The target was bacterial ribosome hibernation promotion factor, a protein that helps hold ribosomes in an inactive state. The binding site was an arginine-rich surface formed by helices and neighbouring loops, with nonpolar side chains exposed among the charges.

Target sequence: MDLVLNGRGARITDRIREVARQKLSRLERMEPRVTRLQVEIISERNPRLGGAHRVEAAFDTPRHTFRAHADAPDVEAALDVVVEKLERQIRDHREKRRAKLIAGASRVKSAGNHERAPE

Starting design, an 80-residue minibinder: SKEREELSDFMFDLLETVMPDEFEKMVKEVEENGGENAEEKKEELKENYKKGYEFFEKVGEEGTLEEMEEVIEFLEKLLQ

All structures and outcomes described here were computed, and none has been tested by experiment.

The binder's first helix supplied most of the starting interface. Its acidic residues D13, E16, D21, E24 and E31 formed salt bridges with target arginines, while F10, L14 and T17 gathered around target L101. On the second helix, Y49, Y53 and E57 faced the target loop carrying P32 and R33. Near the binder's C-terminus, L79 rested against target R98, L101 and I102. Each design was made from the best one so far, called the template, and compared with it.

## Design 1: K46L

K46L, on the binder's second helix, left predicted binding about the same. The lysine had only grazed target E28, and the leucine, in a shifted pose, only grazed target P32. Exchanging one marginal contact for another apparently mattered little, and the starting design remained the template.

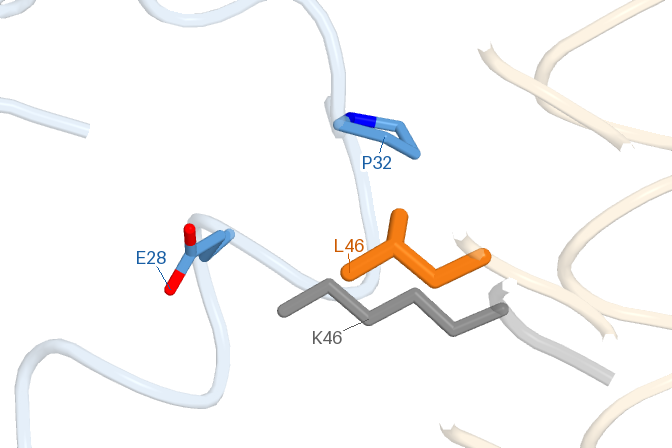
K46L near target E28 and P32, with the old side chain in gray, the new one in orange and target residues in blue. Each close-up shows one of several predicted models, with close polar atoms joined by dashes; the discussion ignores those that don't recur across predictions.

## Design 2: D21L

D21L, on the first helix, was predicted to impair binding severely. The aspartate had formed salt bridges with target R94 and R98, despite lying close to the like charge of target E95. With leucine, the binder could not be placed reliably. Attraction to the arginines probably outweighed any repulsion from E95.

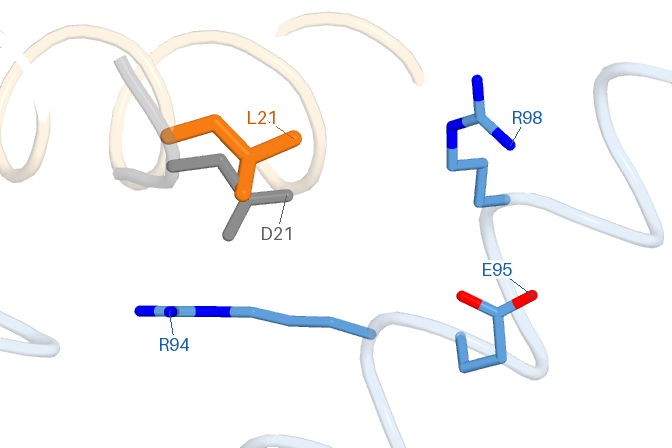
D21L beside target R94, E95 and R98.

## Design 3: E24D and Q80E

Combining E24D with Q80E gave a poorer predicted binder. On the first helix, E24 had paired with target R91, whereas the terminal Q80 had no lasting partner. The new pose was uncertain, so the loss could have come from the shorter reach of aspartate, the added terminal charge, or both.

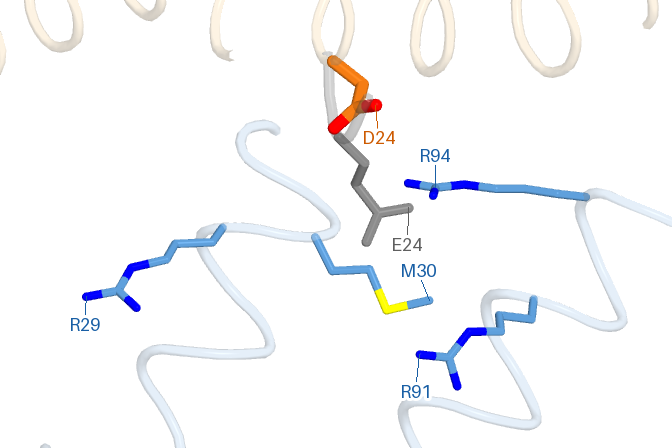
E24D among target R29, M30, R91 and R94.

## Design 4: Q80N

Q80N made no appreciable difference to predicted binding and was not kept. The glutamine had made no stable contact, and the shorter asparagine merely brushed target R98. The binder's last residue seemed to contribute little with either amide.

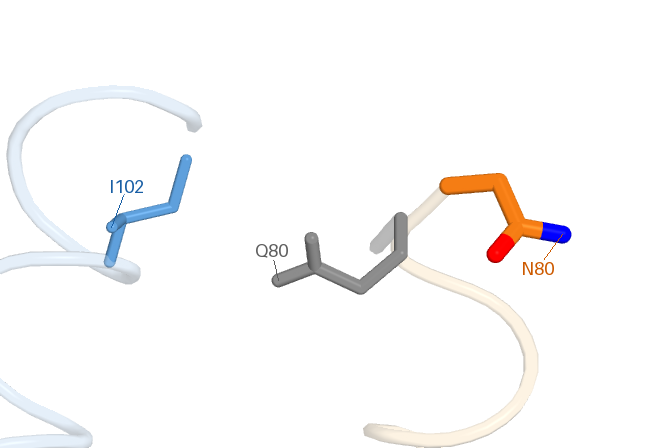
Q80N shown with target I102.

## Design 5: F12L

F12L, on the first helix, was predicted to improve binding. The phenylalanine had scarcely reached target R63, but with leucine a backbone hydrogen bond linked this position to the arginine. A leucine side chain cannot form hydrogen bonds, so its smaller size may have let the chains settle closer together. F12L entered the template.

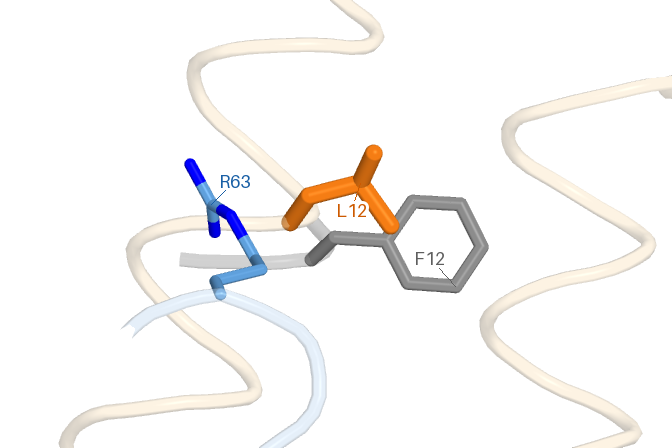
F12L next to target R63.

## Design 6: E16Y and E57G

Together, E16Y and E57G were predicted to diminish binding. E16 had formed salt bridges with target R63 and R97, and E57 with target R33. The tyrosine lay against R33 instead, and the glycine made no lasting contact. Binder E24 and E31 also lost their salt bridges, while packing around target P32 rearranged. Removing acids from this basic site was a plausible cause, though neither mutation could be blamed alone.

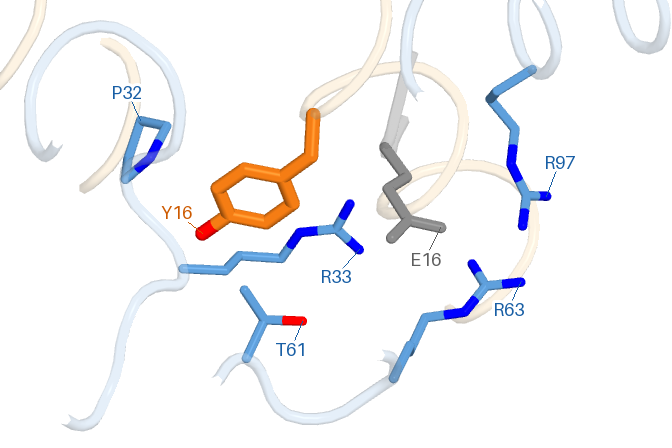
E16Y with target P32, R33, T61, R63 and R97.

## Design 7: D13E

D13E made the design a poorer predicted binder. On the first helix, the aspartate had paired with target R63 and nestled against target R97 and L101. Glutamate retained only the L101 contact. Since the charge was unchanged, the extra methylene probably carried the carboxylate out of position, a reminder that salt bridges depend on geometry too.

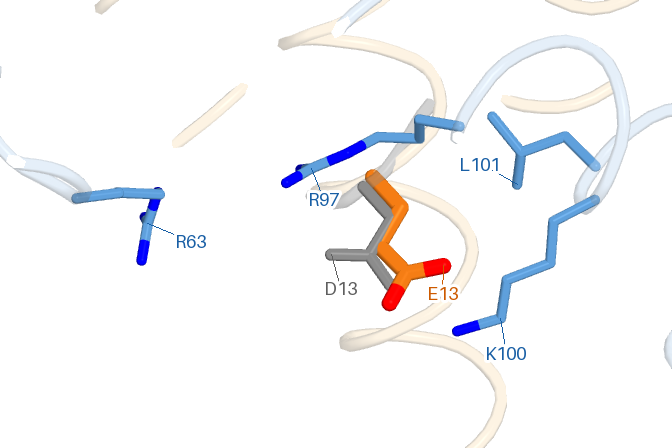
D13E amid target R63, R97, K100 and L101.

## Design 8: P20V

P20V was predicted to diminish binding greatly. The proline, within the first helix, had sat against target R94, whereas valine only skimmed target M30, E31, R94 and R97. The pose shifted, and although binder E16 gained a salt bridge to target R33, D21 lost its link to target R94 and E24 its link to target R91. Proline often bends a helix, and here it may have aimed the nearby acids at their partners.

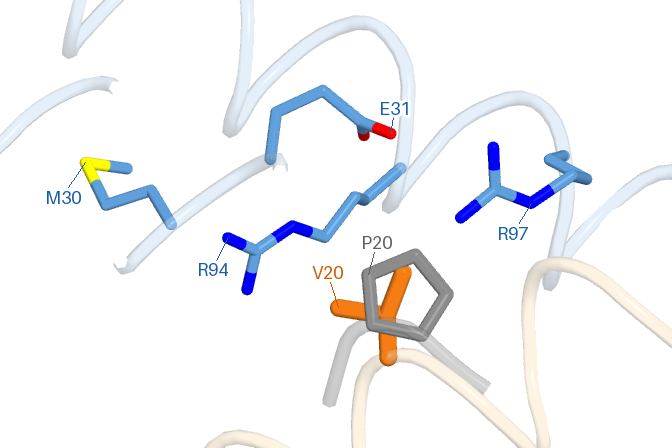
P20V facing target M30, E31, R94 and R97.

## Design 9: E57W

With E57W, predicted binding was essentially unchanged, and the template stayed as it was. The salt bridge from the second helix to target R33 gave way to tryptophan packing against target R33, P62 and R63. The binder shifted, gaining hydrogen bonds through D9 and T17 but losing some packing through E16, T17 and F23. These gains and losses seemed to cancel.

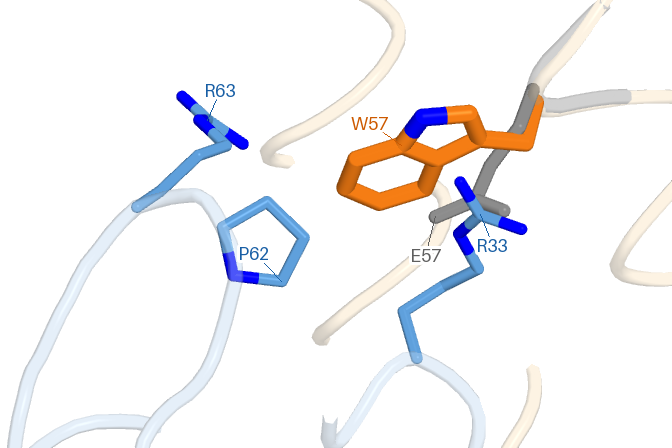
E57W with target R33, P62 and R63, the old binder overlaid on the new pose.

## Design 10: D21N and L79I

The design carrying D21N and L79I was a far poorer predicted binder, with no dependable pose. Asparagine removed the charge that had paired with target R94 and R98. Isoleucine changed the branching of a residue that had fitted against target L101 and I102 and shared a backbone hydrogen bond with R98. The result echoed D21L, but the isoleucine could also have contributed.

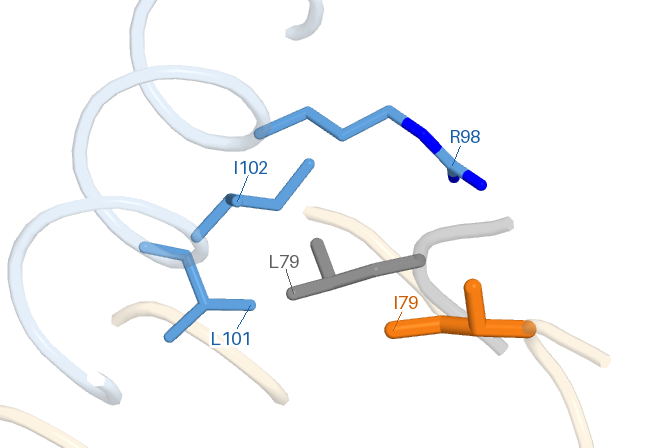
L79I beside target R98, L101 and I102.

## Design 11: E16L and E24D

E16L with E24D was predicted to impair binding sharply. Leucine could not replace the salt bridges from E16 to target R63 and R97, and aspartate shortened a side chain that had reached target M30 and R91. No reliable pose emerged. Both positions had been changed in earlier, poorer designs, but never alone, so their separate effects remained unknown.

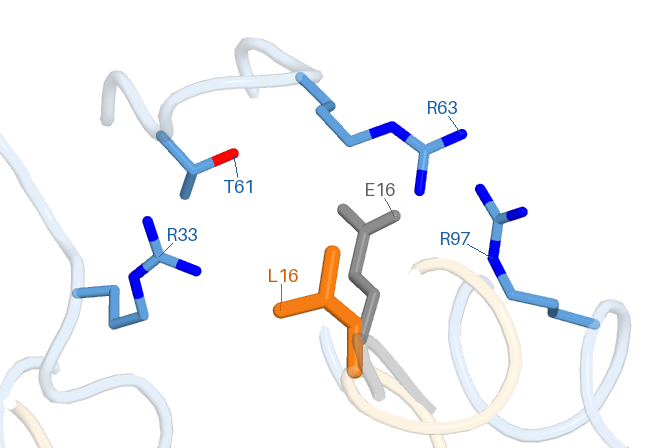
E16L with target R33, T61, R63 and R97, the variant overlaid on the template's pose.

## Design 12: E6D

E6D was predicted neither to boost nor to diminish binding, and it was not carried forward. Early in the first helix, neither acid engaged the target steadily. Binder T17 lost its packing against target R97, at no evident cost.

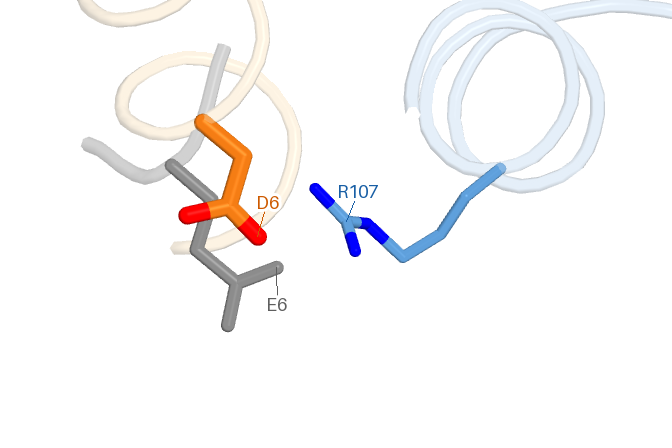
E6D shown with target R107.

## Design 13: L79D

L79D produced a much poorer predicted binder. The leucine had covered target L101 and I102 and made a backbone hydrogen bond with target R98, while the variant's placement was uncertain. An acid might seem suited to a spot near an arginine, but a charge against these nonpolar side chains would be costly to strip of water. Hydrophobic packing probably mattered more here.

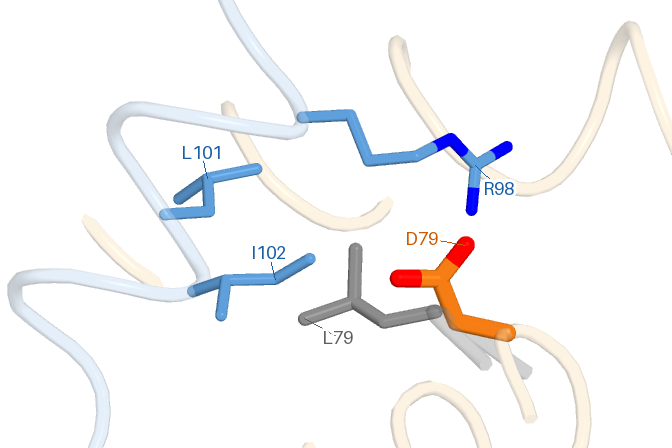
L79D with target R98, L101 and I102, the variant superimposed on the template's pose.

## Design 14: Y49V

Y49V, on the second helix, was predicted to boost binding. The tyrosine had leaned on target P32, which valine hardly reached. Binder P20 now met P32, and E24 switched its salt bridge from target R91 to R29. Meanwhile, D21 lost its bridge to target R94, and T17 its packing against target R97. Removing the bulky ring may have let the first helix approach the loop, although these mixed changes did not clearly explain the gain. Y49V joined F12L in the template.

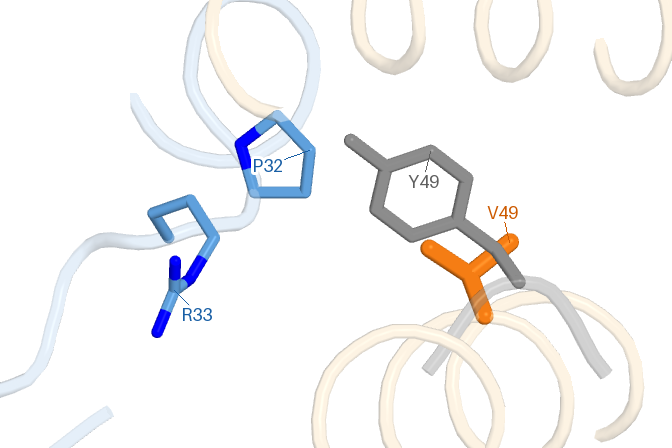
Y49V near target P32 and R33.

## Design 15: F23M

F23M was predicted to impair binding. From the first helix, phenylalanine had spanned target R29 and P32, but methionine held only P32. New packing of binder E16 and E57 against target R33 did not make up the difference. The broad, rigid ring probably filled this surface better than a flexible chain.

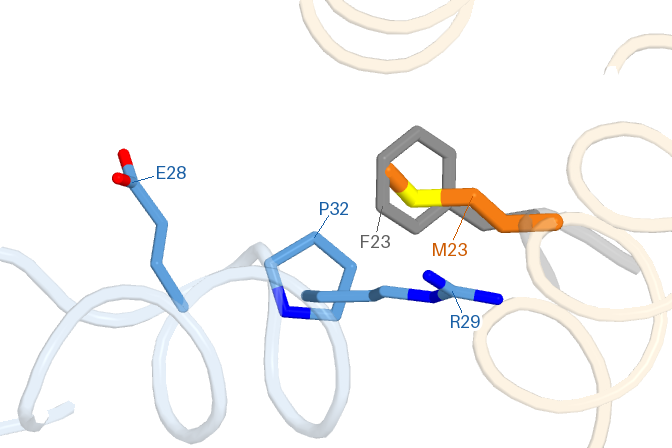
F23M facing target E28, R29 and P32.

## Design 16: K28G and Y53M

K28G and Y53M together yielded a better predicted binder. Position 28, on the first helix, stayed at the fringe of target R29, and methionine at 53 preserved the tyrosine's packing against target P32 and R33. The differences lay elsewhere. Binder D21 regained its salt bridge to target R94, K50 paired with target E28, and E16 settled against target R33, while E24 lost its bridge to R29. A subtle adjustment of fit may have been responsible, but neither mutation could take sole credit. Both entered the template.

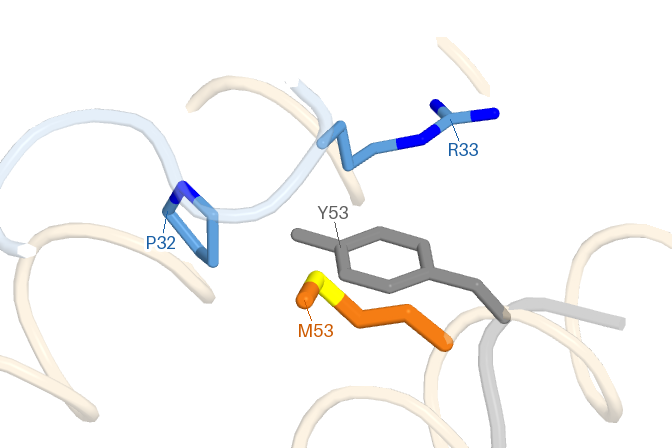
Y53M against target P32 and R33.

## Design 17: T17V and K46H

T17V combined with K46H was predicted to diminish binding substantially. Valine kept the threonine's contacts with target R98 and L101 and added R97. K46, however, had by now formed a salt bridge with target E28, and histidine made no stable contact. Binder K50 also lost its bridge to E28, while V27 and L79 lost their packing against target R29 and L101, respectively. The mostly neutral histidine offered one explanation, but losing the threonine hydroxyl may also have mattered.

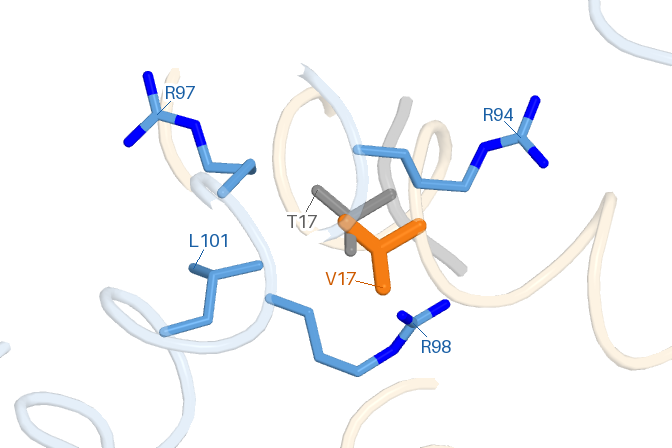
T17V among target R94, R97, R98 and L101.

## Design 18: D13Q and E24Q

With D13Q and E24Q, the design was a far poorer predicted binder and could not be positioned with confidence. D13 had paired with target R63 and touched target R97 and L101, while E24 had rested on target M30. Both mutations removed negative charge facing a basic surface. D13E had already suggested that position 13 was sensitive to length, though the share due to E24Q was unknown.

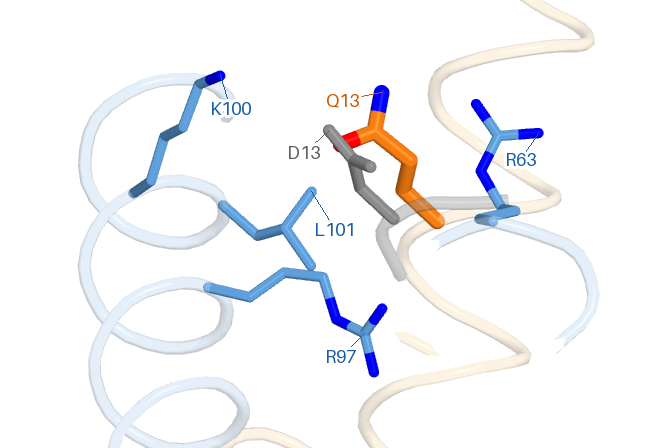
D13Q with target R63, R97, K100 and L101.

## Design 19: L14V and E31H

L14V and E31H were together predicted to impair binding heavily. L14 had lain against target L101, and E31, much farther along the first helix, had paired with target R29. The variant had no trustworthy pose. Valine's shorter reach, the missing acid, or both may have loosened the helix's hold.

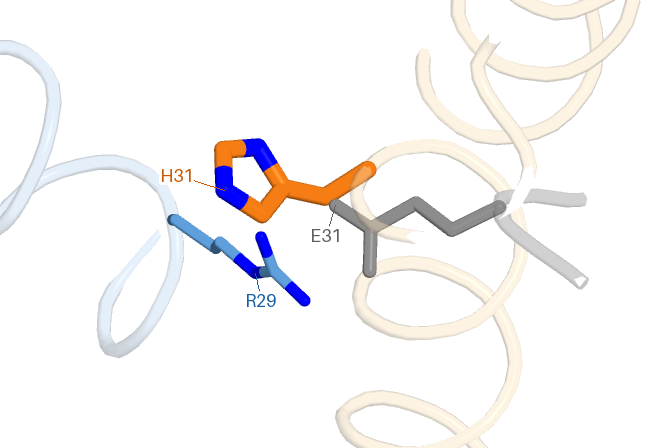
E31H beside target R29, the variant overlaid on the template's pose.

## What the predictions favored

The best design overall was design 16, which carried F12L, K28G, Y49V and Y53M. It was a far better predicted binder than the starting design, and its interface was modelled with confidence.

Final sequence: SKEREELSDFMLDLLETVMPDEFEKMVGEVEENGGENAEEKKEELKENVKKGMEFFEKVGEEGTLEEMEEVIEFLEKLLQ

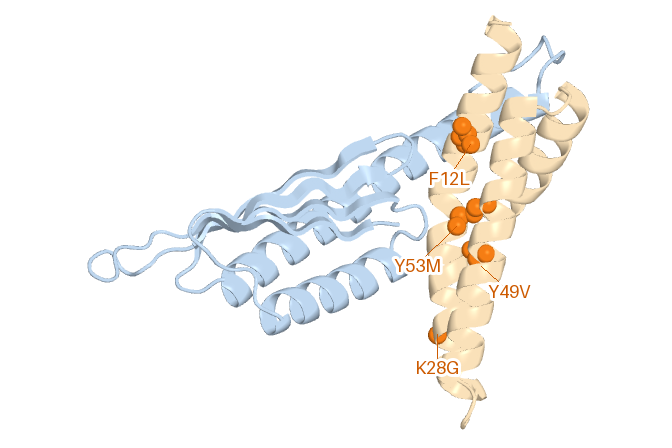
The final complex, with the target in pale blue, the binder in pale orange and side chains that differ from the start as orange spheres.

The predictions favored an acidic first helix matched to the target's arginines. In the final design, D13 paired with target R63, E16 with target R33, R63 and R97, D21 with target R94 and R98, and E31 with target R29. Single mutations supported aspartate at 13 and 21, whereas the case for glutamate at 16, 24 and 31 rested on paired changes. Target E28 offered the opposite charge and was met by binder K46 and K50.

Nonpolar fit also mattered. Binder F10, L14, T17 and L79 surrounded target L101, with L79 also covering target I102. Proline at 20 and phenylalanine at 23 suited the surface around target P32. Leucine at 12 and valine at 49 were preferred to the original aromatic rings, as was methionine at 53 when accompanied by K28G. Positions 6 and 57 tolerated the single changes tried, and position 80 accepted asparagine.

The predictions argued against neutralizing the first helix's interface acids, treating aspartate and glutamate as interchangeable there, replacing P20 or the ring of F23, and putting an acid at 79 against the target's hydrophobic patch.